The target is a PTS EIIA type-2 domain-containing protein from Lactobacillus.

Target sequence: MKIDERFEKISYTNQSNLIDQISDLIMKKEPRLSKKAILQDIDVRNKLGEGLMSSTVLSMHIQDKLVQHDMVLYINLNRSFSYSSMTLHQKFNINKLVIIVVNPEHQLDHLSKLEDFIEN

Starting nanobody, numbered sequentially along its chain: QVQLQESGGGLVQAGGSLRLSCTTSGFSISSYFMSWFRQAPGEEREFVGAISSNGDITYYADSVKGRFTISRDNAKNTFYLQMNSLKTEDTAVYYCAAALAISVDPAEYDYWGQGTQVTVSS

This is the structural model for those sequences.
């Protein structure tokens, strides 16, 4: 199954609003997922590890059996937020997000647009 | 098909140096955090160090800081581990691994090489 790769822009105000906007984008494509389920999926994955991909790019994984079509959202933020890495014990200014929404029963697909997204 | 292949392992005397390479095919390493792990007989896989996709983050286990250096050449699809001041406790099979984000947990890595043996004699 080929992963759907989409680009979005988000106006950042605070973490709660950011998560709300991300959840809304996901629910547009995956209407069987509730906002509560998305928040729980994010929380579960965050306990397994952090999503720091580079000094400015952070990923979030949502793994849910209700996902019909695997997707990734490449999000540009209008302003950065400070992220404290638990692994590295450093703060980073994040201005890009990679939101990975997959059914755990599917094989991991190749993210063909990720390299350009991280570099630009 | 994604494949990772380590090379450069061998026998070296304590205090010596060795350089490991990891060449990938089936994908560009430019999108991945690349990491080295090692495993001694009877032990679990142990994190050695990692480098972010564009190289702006490097991170090392305390046991190797100052002695090991990780680098990457994305144009050659190759990832390196320079090991200096080797100790007998560095003896292990060394694995390269790829994941989208930083982790010290082997369970978080999507792709693994076959491993290359490094043996440090006294």
């Amino acid at each position: 199954m080929k992963i759907d790769e989409r680009f979005e822009k988000i106006s950042y105000t605070n973490q709660s609003n950011l998560i709300d906007q991300i959840s809304d984008l996901i629910m547009k494509k995956e209407p069987r997922l509730s906002k509560k389920a998305i928040l729980q999926d994010i929380d579960v994955r965050n306990k397994l590890g952090e999503g720091l991909m580079s000094s400015t790019v952070l990923s979030m994984h949502i793994q849910d059996k209700l996902v019909q079509h695997d997707m990734v959202l490449y999000i540009n933020l209008n302003r950065s937020f400070s992220y404290s890495s638990m692994t590295l014990h450093q703060k980073f200014n994040i201005n890009k997000l990679v939101i990975i929404v997959v059914n755990p029963e599917h094989q991991l697909d190749h993210l063909s647009k990720l390299e350009d997204f991280i570099e630009n | 098909q994604v494949q990772l292949q380590e090379s450069g392992g061998g026998l070296v005397q304590a205090g010596g140096s060795l350089r490991l390479s990891c060449t990938t095919s089936g994908f560009s390493i430019s999108s991945y955090f690349m990491s080295w792990f090692r495993q001694a007989p009877g032990e679990e896989r142990e994190f050695v160090g990692a480098i972010s996709s564009n190289g702006d983050i490097t991170y090392y286990a305390d046991s190797v800081k100052g002695r090991f250096t990780i680098s990457r050449d994305n144009a050659k699809n190759t990832f390196y581990l320079q090991m200096n001041s080797l100790k007998t406790e560095d003896t292990a099979v060394y694995y390269c691994a790829a994941a989208l984000a930083i982790s010290v947990d082997p369970a978080e890595y999507d792709y693994w090489g076959q491993g290359t043996q490094v043996t440090v004699s006294s």

All structures and outcomes here are computed predictions, untested by experiment.

The first round makes a change to the binder, I57Y/E108W, and the predicted outcome for binding is a steep decline. In CDR2, the binder's I57 lies against target L52, S54, S55, L88 and F92, while its CDR3 residue E108 forms a salt bridge with target R45. The variant cannot be placed reliably on the target. Crowding by either aromatic ring could be responsible, as could the lost charge. The starting design remains the parent, the best design so far.

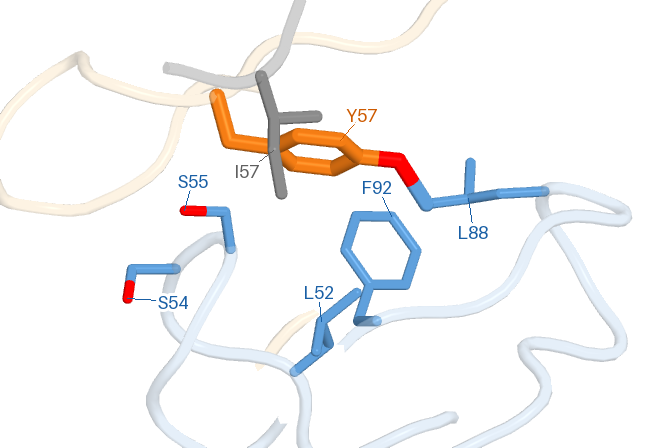
I57Y beside target L52, L88 and F92, with the old side chain gray, the new one orange and target residues blue. The close-ups each come from a single predicted structure, whose polar contacts are dashed; the text follows the consensus of the predictions, so the two can differ.

When N54I/D105N is set against the parent, the advantage in predicted binding goes to the variant. The binder's N54 only grazes target S54, whereas isoleucine settles against it. Position 105, in CDR3, makes no lasting contact in either form. Closer packing may help, but the effects of the two replacements cannot be separated. Both are carried forward.

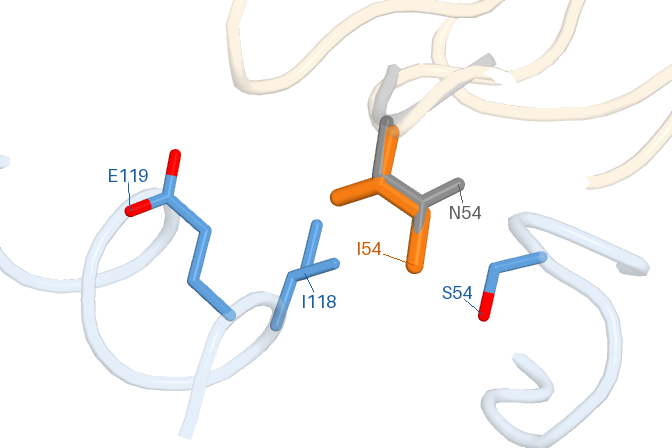
N54I with target S54, I118 and E119.

With I29M/S30G, predicted affinity goes up. Neither residue at binder position 29 engages the target steadily, and G30 gives up serine's hydrogen bond to target E115, merely brushing E115 and I118. The contacts do not explain the gain, though the CDR1 loop may sit more comfortably. This variant becomes the parent.

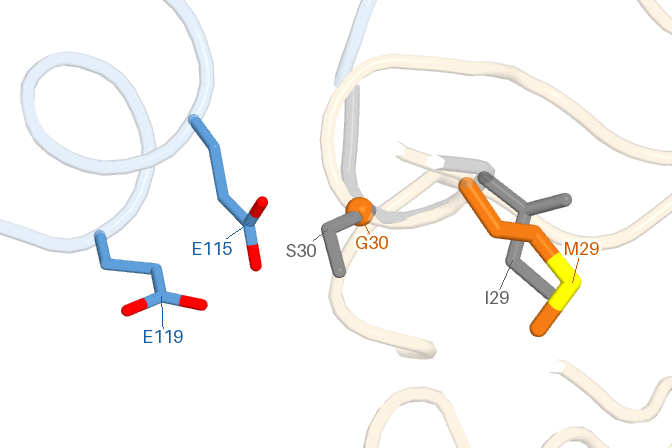
I29M/S30G with target E115 and E119.

Against the target, S28G/I57V is predicted to make a worse binder. Glycine removes the hydrogen bond from binder S28 to target E115. Valine, one carbon smaller than isoleucine, still reaches target S55 and F92 but lets go of L52, S54 and L88. Either loss could account for the decline, and the parent stays.

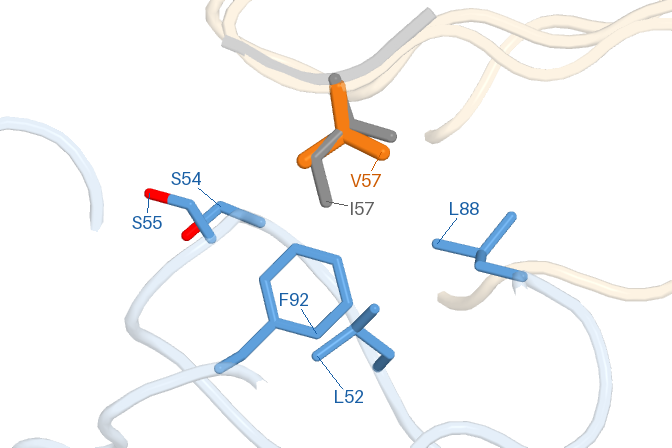
I57V among target L52, S54, S55, L88 and F92.

The next round brings I102L/E108L, and the computed outcome for binding is an improvement. Binder L102 keeps the backbone hydrogen bond with target L52, while its packing moves from E50, L52 and T87 to T87 and L88. Binder L108 trades the salt bridge for packing against target R45 and L48, plausibly because arginine's long stem also suits a nonpolar partner.

Elsewhere, binder N105 gains a hydrogen bond to the backbone of target L48, and binder D110 meets the target's own L108. The binder's Y59 loses its hydrogen bond to target T87, and its L100 eases away from target M53. Both replacements are kept.

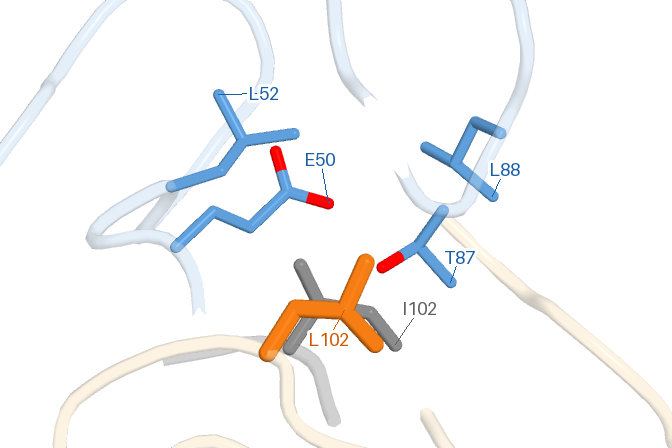
I102L with target E50, L52, T87 and L88.

Between I57Y/A101Y and the parent, modelled binding favors the parent by far. Tyrosines replace the binder's closely surrounded I57 and its small A101, which rests on target G51, and no dependable complex emerges. Both variants containing I57Y end this way, suggesting that the ring does not fit, although each carries a second replacement.

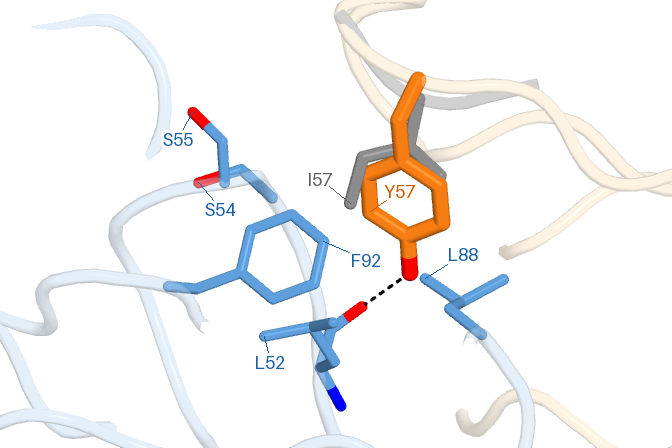
I57Y among target L52, S54, S55, L88 and F92.

With I54T/A99V, predicted affinity stays about level. In the parent, binder I54 lies against target S54 and I118, whereas threonine only skims I118 and E119. Binder D56 also loses its packing on target S54, and position 99 has no steady contact either way. Packing at position 54 thus appears dispensable, unless valine compensates. The parent is retained.

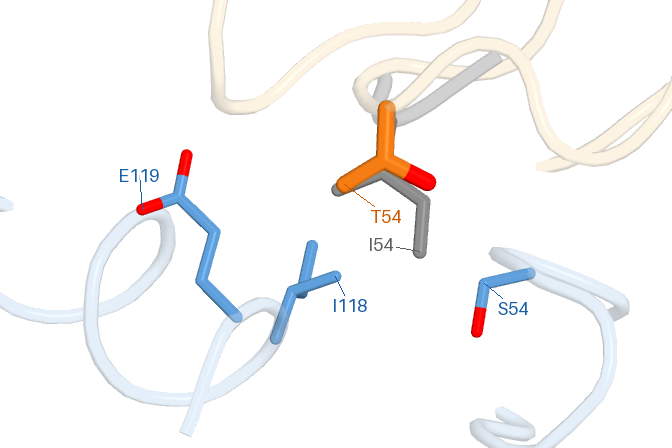
I54T with target S54, I118 and E119.

G30E/D56P makes for a far worse binder in the predictions, and is dropped. The binder's D56 nestles against target S54 and S55, hydrogen bonding to both the backbone and side chain of S55. Proline's side chain cannot make these bonds and restricts the loop, while glutamate at position 30 could repel target E115. With no trustworthy arrangement for the variant, both explanations remain conjecture.

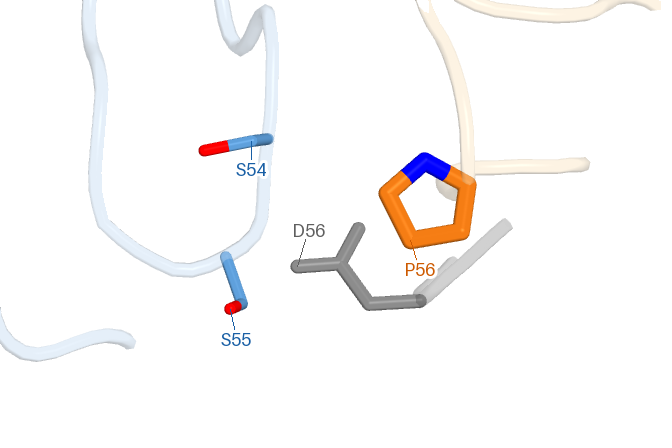
D56P with target S54 and S55.

The binder next receives D56E/D110P, and the expected outcome for binding is a large decline. The longer E56 preserves the hydrogen bonds to target S55 but no longer packs against it, and P110 loses hold of target L108. Binder S28 and S31 also lose their hydrogen bonds to target E115. New contacts from binder F33, L100 and L102 apparently cannot compensate, and the parent stands.

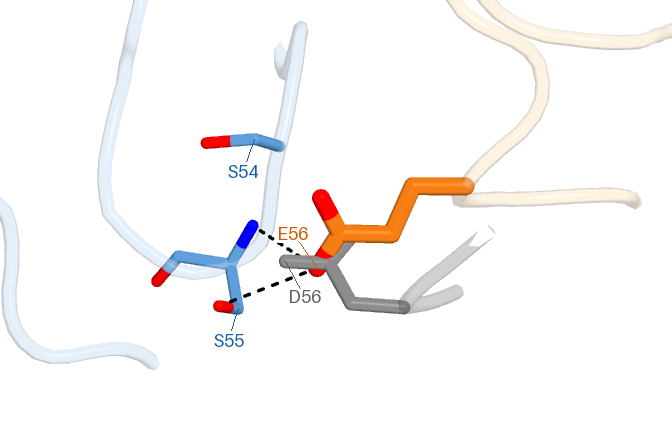
D56E with target S54 and S55.

In S31L/L100W versus the parent, a wide advantage in predicted binding stays with the parent. Binder S31 touches target L114 and hydrogen bonds to the E115 backbone, whereas leucine turns to target I100, L108 and L111. Tryptophan replaces the binder's lightly engaged L100 and reaches target R45, H61, I100 and L108. The nanobody shifts, and its S28 loses target E115 too. The added bulk seems to displace it from a better fit.

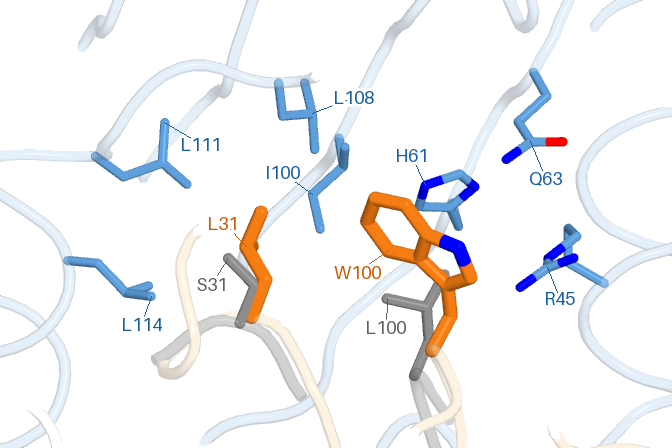
S31L/L100W with target R45, H61, I100, L108, L111 and L114, the old binder overlaid on the new pose.

With G30L/Y59E, computed affinity falls sharply. Binder L30 now presses on target E115, and the hydrogen bond from binder S28 to that residue disappears. In CDR2, Y59 covers target T87 and L88, but glutamate retains only L88, probably a poor neighbor for a charge. Neither replacement is kept.

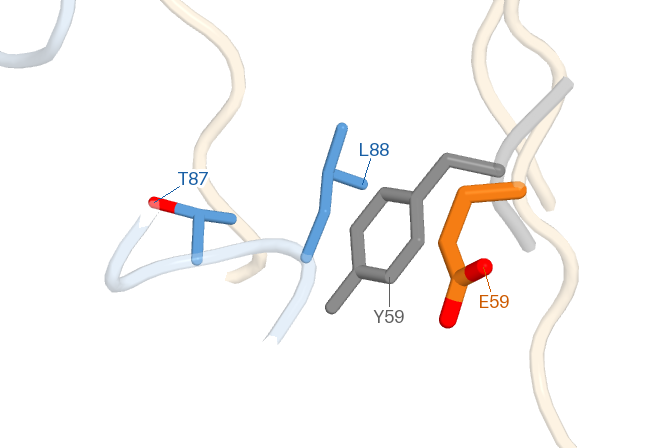
Y59E with target T87 and L88.

Against the target, F33W/Y111M is expected to make a weaker binder. Binder W33 stays on target M53 and adds hydrogen bonding to the backbone of L52 and M53. However, M111 gives up tyrosine's contact with target L108, binder I57 leaves target L52, and binder N105 loses its bond to target L48. These losses may outweigh the new bonding, and the parent continues.

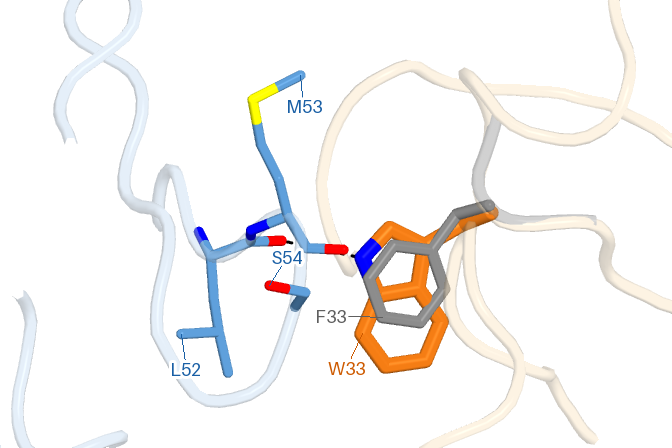
F33W with target L52, M53 and S54.

Another round introduces F33V/S53R, and the predicted outcome for binding is a severe decline. Binder S53 scarcely reaches the target, while arginine lies along target I118 and E119 and forms a salt bridge with the latter. Yet valine loses most of phenylalanine's contact with target M53, and binder S31 and I54 shed contacts as well. The new charge pair appears insufficient to repay this, so the variant is set aside.

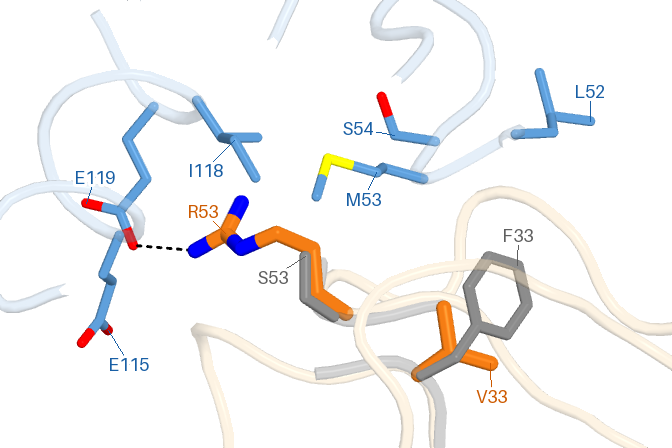
F33V/S53R with target L52, M53, I118 and E119.

Comparing G30H/D56H with the parent, the advantage in modelled binding goes to the parent. Binder H56 exchanges aspartate's hydrogen bonds to target S55 for one to E119. Unlike glycine, H30 reaches target H110 and the L111 backbone. The nanobody moves, and its CDR1 releases target L114 and E115 while picking up Q107 and H110, apparently an unfavorable trade. Neither histidine is retained.

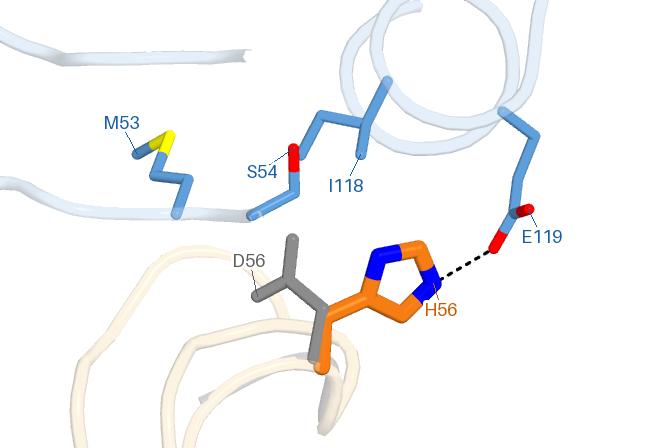
D56H with target M53, S54, I118 and E119, the old binder overlaid on the new pose.

With A101Y/N105D, predicted affinity drops steeply. Where alanine touches only target G51, binder Y101 also reaches R45, M53 and S59 and hydrogen bonds to S59 and H61. Other parts of CDR3 let go, however: D105 lacks the bond to target L48, binder L108 leaves target R45 and L48, and D110 leaves target L108. The ring may pry the loop away, or the restored charge may be unwelcome. The parent is kept.

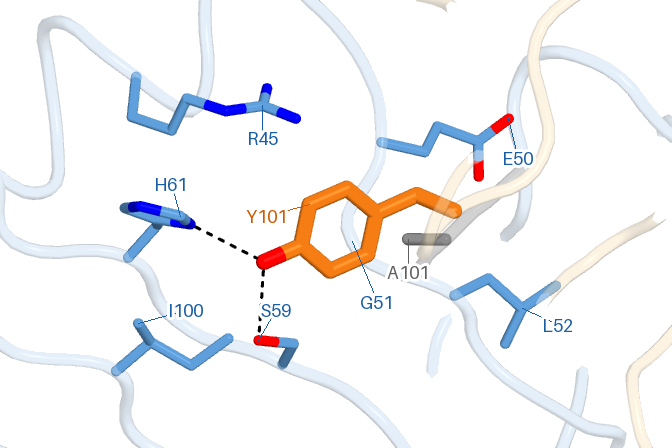
A101Y with target R45, G51, S59 and H61.

D110Y/Y111F makes for an essentially unchanged binder by prediction. Binder Y110 rests on target L108 as aspartate does, while F111 touches it more faintly than tyrosine. This end of CDR3 seems tolerant, although opposing effects could cancel. The parent stays.

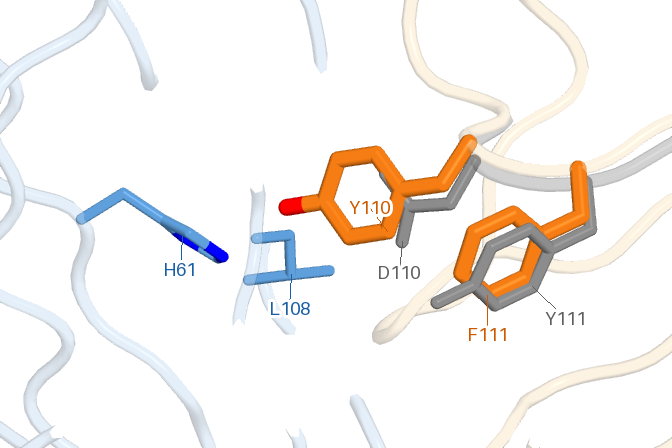
D110Y/Y111F with target H61 and L108.

The best design overall is I29M/S30G/N54I/I102L/D105N/E108L. It is predicted to bind far better than the starting nanobody, through a confidently modelled interface.

Final sequence: QVQLQESGGGLVQAGGSLRLSCTTSGFSMGSYFMSWFRQAPGEEREFVGAISSIGDITYYADSVKGRFTISRDNAKNTFYLQMNSLKTEDTAVYYCAAALALSVNPALYDYWGQGTQVTVSS

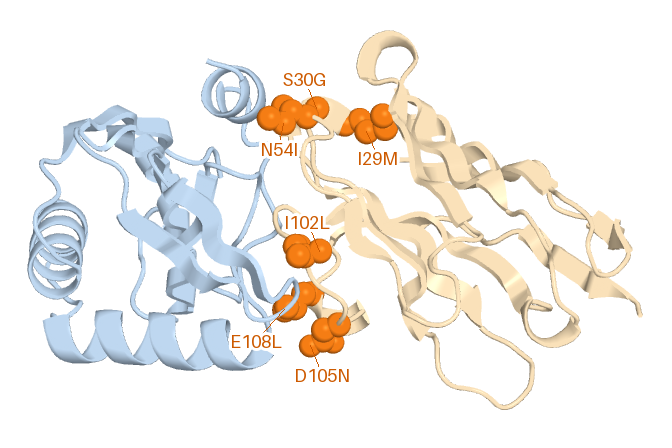
The final complex, with the target pale blue, the binder pale orange and side chains that differ from the start as orange spheres.

For this target, the predictions favor modest side chains that preserve contacts across all three loops, though paired replacements leave individual contributions uncertain. In CDR1 they favor serines at 28 and 31 to hydrogen bond with target E115, glycine at 30 alongside M29, and phenylalanine at 33 against target M53. In CDR2 they favor a short hydrogen bond acceptor, D56, at target S55, with I57 fitted among target L52, L88 and F92, and Y59 over target T87 and L88. In CDR3 they favor a small A101 on target G51, L102 with its backbone bonded to target L52, a neutral N105 at the target's L48 backbone, and a nonpolar L108 against target R45 and L48.

Binder positions 54 and 110 appear to allow some variety. The predictions discourage tyrosine or valine at 57, bulky residues at 30, 31, 100 and 101, and the loss of D56. Above all, they disfavor new contacts gained at the expense of the existing hold on target E115, S55 and L48.